# Nanobody mutations against a bacterial glyoxalase-family protein

The target is a bacterial protein of the glyoxalase/bleomycin resistance protein/dioxygenase family. The site centres on one helix and the loops around it.

Target sequence: MKIEHFACQVADADAVASWYSQHLGFTVKRSGEAGYPMHFLLDQSGEVMIEFYTNPSIETPVYSAMNPLVFHIAFVCDDPETTTTRLCAAGAALVSGPDETAAGDKLAMLRDPWGLAIQLCQRATPML

Starting nanobody: EVQLVESGGGLVQPGGSLTLSCAASGFTFSDYVMAWYRQAPGKKRELVAGINEVGLTYYADSVKGRFTISRDNAKNSVYLQMNSLRAEDTAVYYCAAIISDERAKKDKLYWGQGTLVTVSS

Structure prediction before any mutation:
Amino acid sequence: MKIEHFACQVADADAVASWYSQHLGFTVKRSGEAGYPMHFLLDQSGEVMIEFYTNPSIETPVYSAMNPLVFHIAFVCDDPETTTTRLCAAGAALVSGPDETAAGDKLAMLRDPWGLAIQLCQRATPML
Amino acid sequence: EVQLVESGGGLVQPGGSLTLSCAASGFTFSDYVMAWYRQAPGKKRELVAGINEVGLTYYADSVKGRFTISRDNAKNSVYLQMNSLRAEDTAVYYCAAIISDERAKKDKLYWGQGTLVTVSS
Repeated sequence: MKIEHFACQVADADAVASWYSQHLGFTVKRSGEAGYPMHFLLDQSGEVMIEFYTNPSIETPVYSAMNPLVFHIAFVCDDPETTTTRLCAAGAALVSGPDETAAGDKLAMLRDPWGLAIQLCQRATPML
Repeated sequence: EVQLVESGGGLVQPGGSLTLSCAASGFTFSDYVMAWYRQAPGKKRELVAGINEVGLTYYADSVKGRFTISRDNAKNSVYLQMNSLRAEDTAVYYCAAIISDERAKKDKLYWGQGTLVTVSS
């Protein structure tokens, strides 16, 4: 089994899709019909997607109230310090780091502009 | 050659104010995100404030409401106004720059030499 996608209900799927495409290099693979605000975003690996949608029948979580350890999306990152600076200037917020762990990994936890926790990972030994 | 030159550091009393300046050269300033970092003795360097090419600002929680970042594209300069200074604000402050993003093939953070701010009685 391979992960094809995971999905997030968000308040403004069009704005979310634009932000991830512009700042994290995602590509819109498919969008909802008849202007339904839904987007499949393909990551830079070409192997995994995030689906963002604004379904009017679904309550949108208050992501900023969720502890980042409850849920976050972690990205491979070549330079967490540089990426943190760029993303925070684009409306993200720094939660912690970049910090080096005892294993030599450099990790930063951020929230996107909608409060969704995202982690930047520079592993001493790549796991992927 | 990219150059970032900080100035305005010094000794200041708690509750005081200080303005840091960073003069930039060697790149198209208006295309860059500008930021201030600081490093206190024995601590890791941390992001303090940022300002992007269209003027959107970021502040660390520890300085929010006390510090203000601004830029003057005509003078290729970025500023940090620091008010209500505390002992824990004592650090070397670094100007930093990165091209704003969508051409990020050579995405790297440029650094100044730093300017020392000491908050002490």

All structures and binding outcomes here come from computed models of the complex, not from measurements. Numbering is sequential along each chain, with no antibody scheme, and residues belong to the nanobody unless assigned to the target. Each mutant is built on and compared with the working design, the best so far.

## 1. I98R + L109H

In CDR3, Ile98 rests on target Thr82 and Arg86, and Leu109 on target Thr82 and Thr85. Does I98R + L109H help or hurt?

It hurts predicted binding badly, and no reliable complex emerges. Polar replacements probably spoil a hydrophobic patch, though either could be responsible.

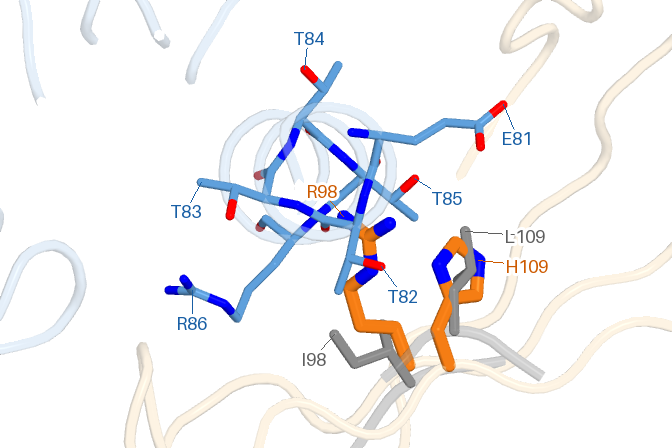
I98R + L109H is overlaid on the earlier pose, with old side chains gray, new ones orange and target Glu81 through Arg86 blue. In every panel, a dashed line is a polar contact in that particular model; the text counts only contacts that most of the models share.

## 2. K105G + L109I

Lys105 has no stable target contact, while Leu109 touches target Thr82 and Thr85. Where does K105G + L109I land relative to the working design?

Far above it in the predictions, so both mutations are kept. Gly105 forms a backbone-to-backbone hydrogen bond with target Asp78, which Lys106 now touches. Ala104 meets target Leu24 and makes a backbone hydrogen bond to target Arg86. Ile109 retains only target Thr82, and Tyr37 loses its hydrogen bond to target Glu81. Glycine's flexibility may let CDR3 settle closer, but neither mutation is tested alone.

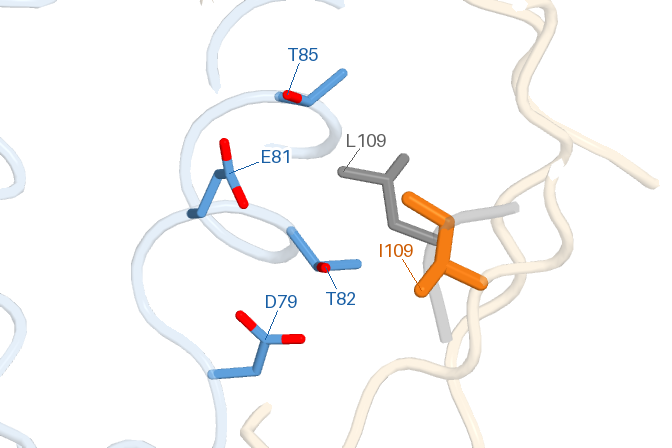
L109I is shown with target Asp79, Glu81, Thr82 and Thr85.

## 3. Y58F + R103W

Tyr58 in CDR2 lies against target Cys88, and Arg103 in CDR3 against target Gln44. Would binding suffer with Y58F + R103W?

Yes, modelled binding suffers. Phe58 touches target Thr85, Cys88 and Ala89, but Trp103 finds no lasting partner, and the Ala104 and Gly105 contacts disappear. Disturbing CDR3 may outweigh the extra packing.

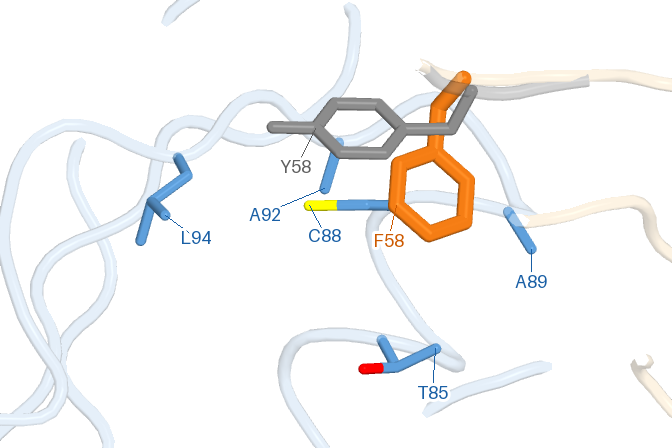
Y58F is shown with target Thr85, Cys88 and Ala89.

## 4. V33A + G105Y

Val33 in CDR1 grazes target Arg86 and Ala89, and Gly105 bonds to the backbone of target Asp78. How would you characterise V33A + G105Y?

Strongly unfavourable in the prediction, with no dependable pose. Tyrosine may resist a loop shape that glycine allows, although trimming Val33 could also matter.

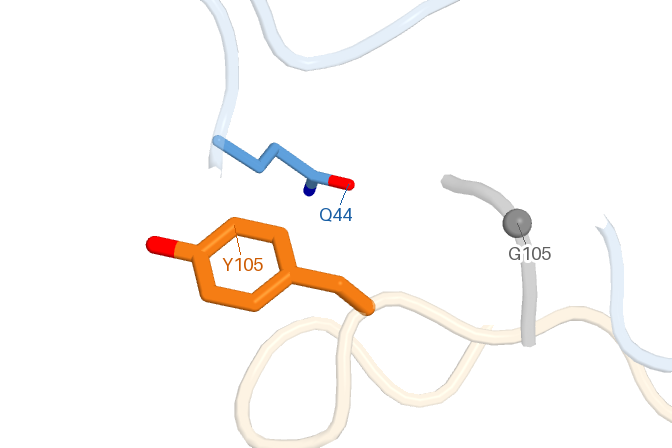
G105Y is overlaid on the earlier pose near target Gln44.

## 5. Y58W + G105E

Tyr58 contacts target Cys88, and Gly105 holds the backbone of target Asp78. Does Y58W + G105E help or hurt?

It hurts predicted binding severely, leaving the nanobody's placement uncertain. Tryptophan may be too large, or glutamate may stiffen the loop and repel the target's aspartate.

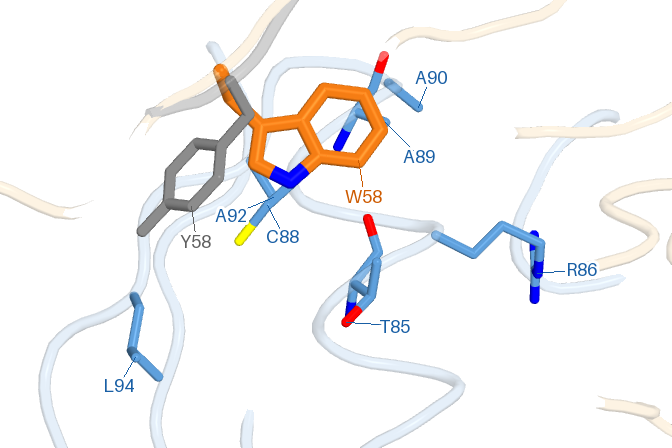
Y58W is overlaid on the earlier pose near target Cys88, Ala89 and Leu94.

## 6. A35Y

Ala35 in CDR1 just brushes target Thr85. Where does A35Y land relative to the working design?

Far below it, with no convincing complex predicted. This lone mutation suggests there is too little room beside the helix for an aromatic ring.

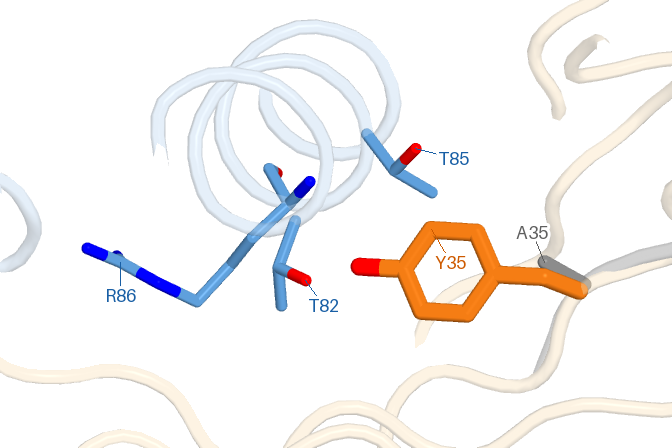
A35Y is overlaid on the earlier pose near target Thr82, Thr85 and Arg86.

## 7. A104Q + G105R

Ala104 engages target Leu24 and Arg86, and Gly105 bonds to target Asp78. Would binding suffer with A104Q + G105R?

Yes, predicted binding drops sharply, and no contacts can be trusted. Losing glycine's backbone freedom is again plausible, though glutamine may contribute.

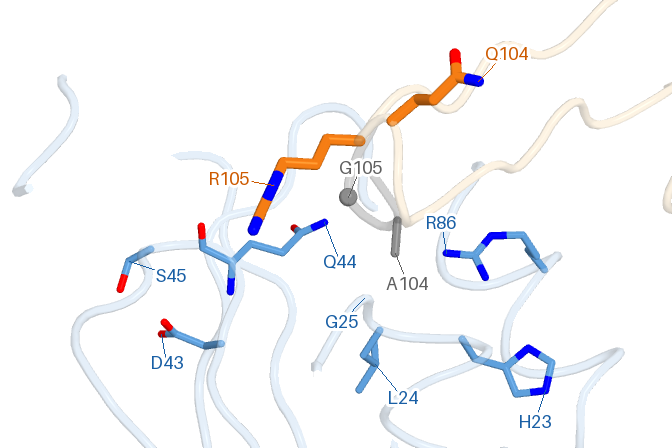
A104Q + G105R is overlaid on the earlier pose near target Leu24, Gln44 and Arg86.

## 8. L56F + I98Q

Leu56 in CDR2 touches target Ala90, while Ile98 spans target Thr82, Thr85 and Arg86. What is the effect of L56F + I98Q?

Very unfavourable for computed binding, with no settled pose. A polar amide may suit the target's threonine methyl groups less well than isoleucine does, and phenylalanine may fit poorly too.

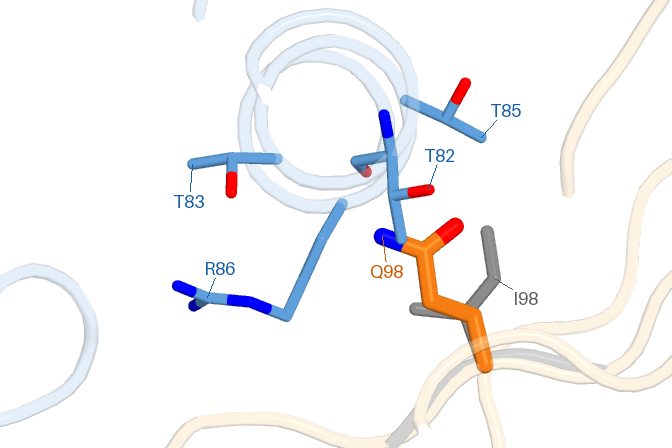
I98Q is overlaid on the earlier pose near target Thr82, Thr85 and Arg86.

## 9. N52M

Asn52 in CDR2 sits against target Ala89 and hydrogen-bonds to its backbone. Does N52M help or hurt?

It hurts greatly in the model, which yields no credible complex. Backbone groups near a helix end often need hydrogen-bond partners, and methionine probably cannot replace the amide in that role.

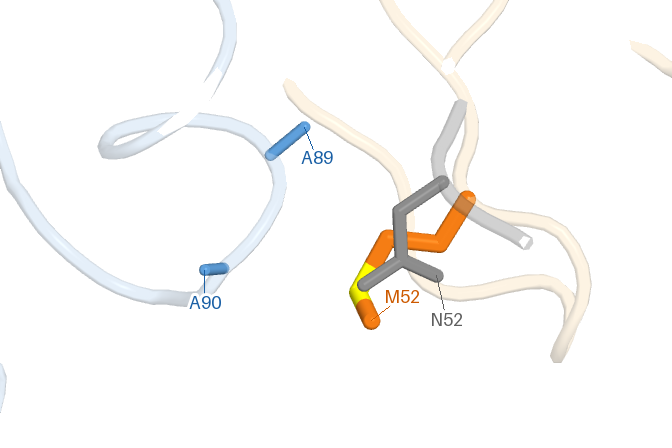
N52M is overlaid on the earlier pose near target Ala89 and Ala90.

## 10. L56T + D107E

Leu56 meets target Ala90. Asp107 in CDR3 touches target Thr82, hydrogen-bonds to target Thr83 and forms a salt bridge with target Arg86. Where does L56T + D107E land?

Far below the working design, without a reliable predicted pose. Glutamate keeps the charge but may be too long for this network. Threonine's share of the loss is unknown.

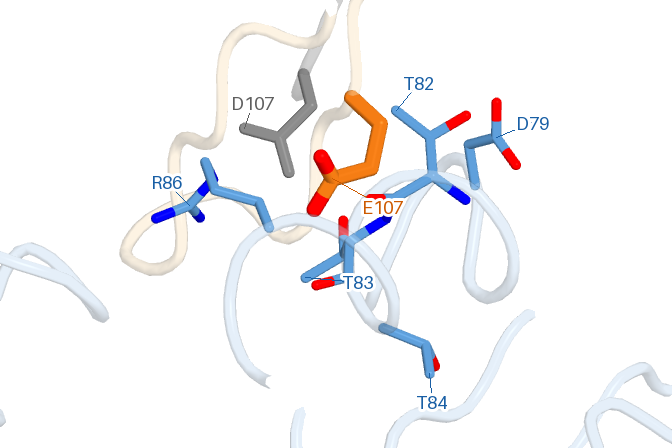
D107E is overlaid on the earlier pose near target Thr82, Thr83 and Arg86.

## 11. L56H + A104L

Leu56 rests on target Ala90, while Ala104 touches target Leu24 and makes a backbone hydrogen bond to target Arg86. Would binding suffer with L56H + A104L?

No, predicted binding improves, and both mutations carry forward. Yet His56 only skims target Ala89, and Leu104 has no consistent partner. Gly105 loses its bond to target Asp78, and Asp107 its contact with target Thr82. The contacts do not explain this gain.

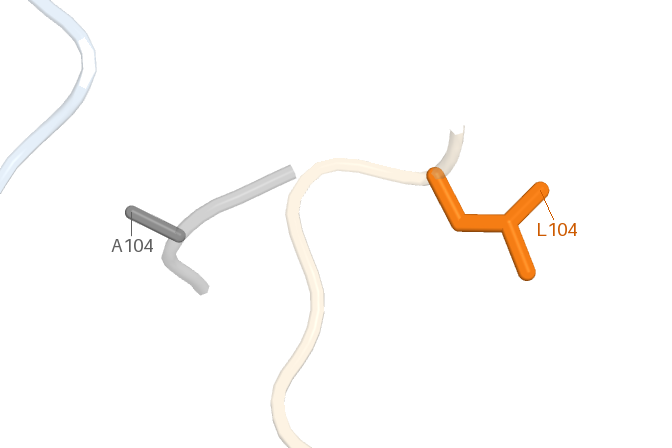
A104L is shown with the old binder laid onto the new pose and no target residue close enough to draw.

## 12. V33K + H56F

Val33 lightly touches target Arg86 and Ala89, and His56 grazes that same alanine. How would you characterise V33K + H56F?

Strongly unfavourable for modelled binding, with no clear placement. Lysine may repel target Arg86, but Phe56 also appears in mutant 8 and could share the blame.

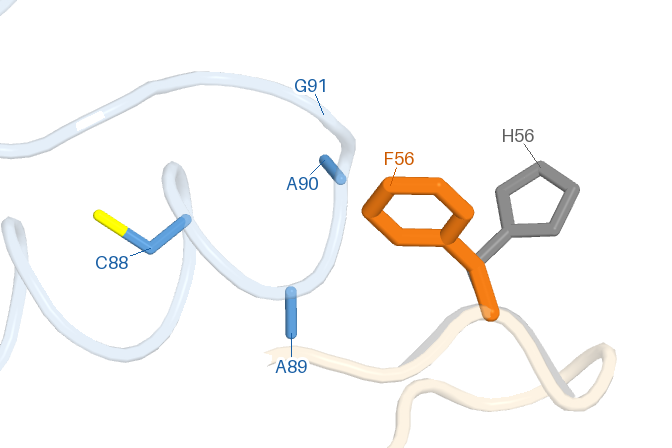
H56F is overlaid on the earlier pose near target Cys88 through Gly91.

## 13. S100Y + D107W

Ser100 in CDR3 contacts target Arg86, while Asp107 bonds to target Thr83 and Arg86. Does S100Y + D107W help or hurt?

It hurts predicted binding badly. Trp107 lies against target Arg86 without the salt bridge or hydrogen bond, and Tyr100 makes no stable contact. Val33 gains packing with target Ala89 and Trp111 with target Glu81, while Tyr37 loses packing with target Thr85. Losing aspartate's polar bonds is a likely cost, though this pair alone cannot establish that.

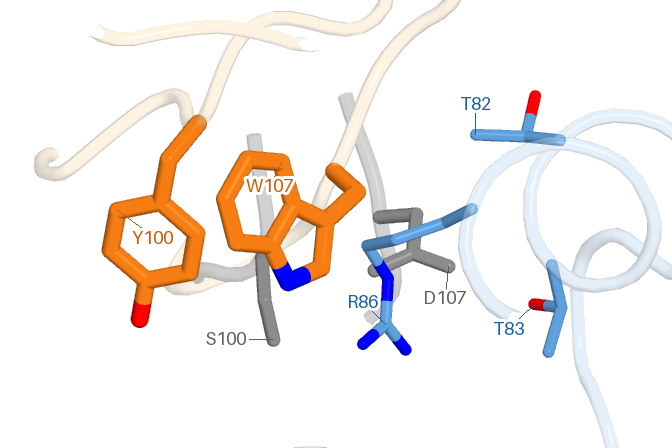
S100Y + D107W is shown with target Thr82, Thr83 and Arg86.

## 14. S100Y

Ser100 touches only target Arg86. Where does S100Y alone land relative to the working design?

Above it in the predictions, so it is kept. Tyr100 reaches both target Leu24 and Arg86, and Asp107 regains target Thr82. The ring's broader packing apparently outweighs a lost salt bridge between Arg45 and target Glu81. Mutant 13 differs from this one only by D107W, which ties its decline to that mutation.

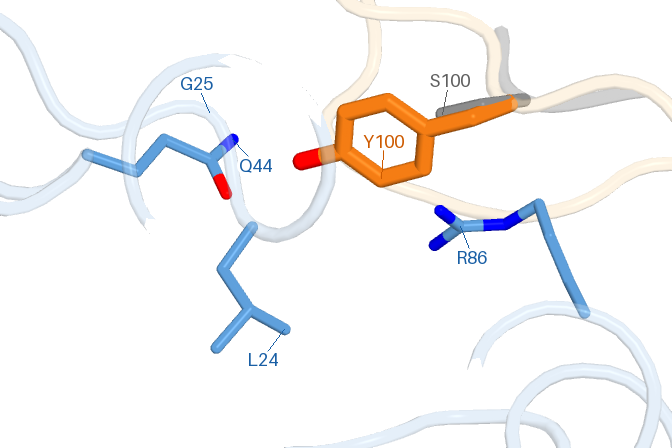
S100Y is shown with target Leu24, Gly25, Gln44 and Arg86.

## 15. N52Y + L104T

Asn52 bonds to the backbone of target Ala89, and Leu104 now brushes target Gln44. Would binding suffer with N52Y + L104T?

Yes, computed binding falls steeply, and the pose is unresolved. As with N52M, losing the amide is a plausible cause, although L104T is not tested separately.

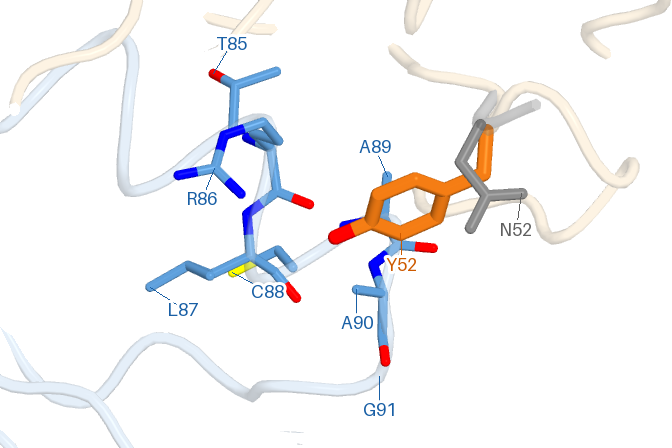
N52Y is overlaid on the earlier pose near target Thr85 through Gly91.

## 16. D107W + I109L

Asp107 engages target Thr82, Thr83 and Arg86, and Ile109 touches target Thr82. What is the effect of D107W + I109L?

Very unfavourable for predicted binding. The nanobody shifts, with Trp107 against target Arg86 and Leu109 against target Thr82. Tyr100 loses target Arg86, while Val33 gains target Ala89 and Lys44 forms a salt bridge with target Asp99. These additions seemingly cannot replace the aspartate's network.

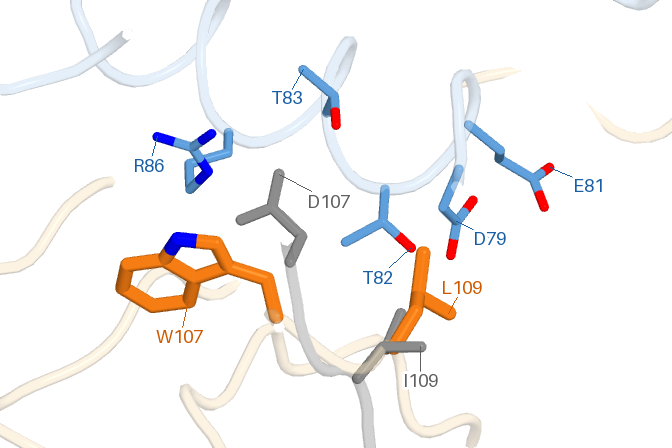
D107W + I109L is shown with target Thr82, Thr83 and Arg86.

## 17. I98Y + I109L

Ile98 covers target Thr82, Thr85 and Arg86, with Ile109 also on target Thr82. Does I98Y + I109L help or hurt?

It hurts modelled binding severely, leaving no trustworthy complex. Tyrosine may crowd the helix, although the return to leucine could also cost something.

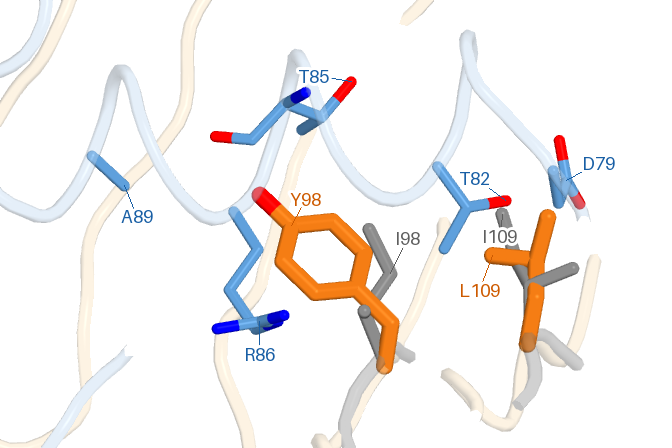
I98Y + I109L is overlaid on the earlier pose near target Thr82, Thr85 and Arg86.

## What this target wants

The best design carries L56H + S100Y + A104L + K105G + L109I. It ranks far above the start and has a confidently predicted interface.

Final nanobody: EVQLVESGGGLVQPGGSLTLSCAASGFTFSDYVMAWYRQAPGKKRELVAGINEVGHTYYADSVKGRFTISRDNAKNSVYLQMNSLRAEDTAVYYCAAIIYDERLGKDKIYWGQGTLVTVSS

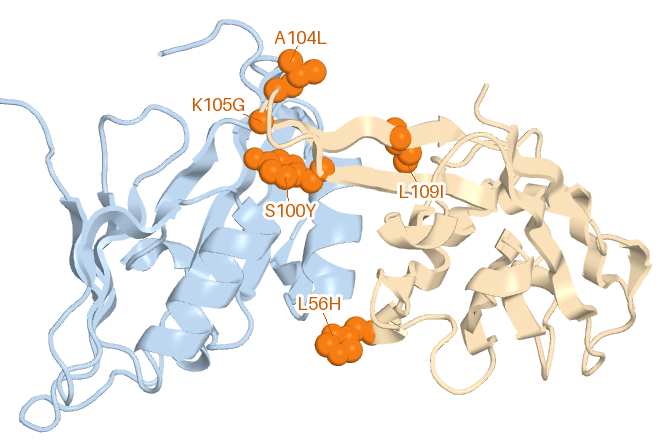
The final complex shows the target in pale blue, the nanobody in pale orange and side chains that differ from the start as orange spheres.

The predictions favor a CDR3 that surrounds target Arg86 with aliphatic Ile98, aromatic Tyr100 and short, acidic Asp107, which also hydrogen-bonds to target Thr83. Ile109 covers target Thr82, and Lys106 forms a salt bridge with target Asp78. Glycine appears preferred at position 105, perhaps for flexibility, though it is only changed in pairs.

Further along the helix, Tyr37 hydrogen-bonds to target Thr85, Leu47 rests on that threonine, and Tyr58 covers target Cys88. Position 52 favors asparagine's small amide, bonded to the backbone of target Ala89.

The clearest changes to avoid are tyrosine at 35, methionine at 52 and tryptophan at 107. Paired mutations also caution against polar or aromatic replacements at 98, a longer acid at 107 and phenylalanine at 56. At this site, the models favor added packing when the polar bonds of Asn52 and Asp107 stay intact.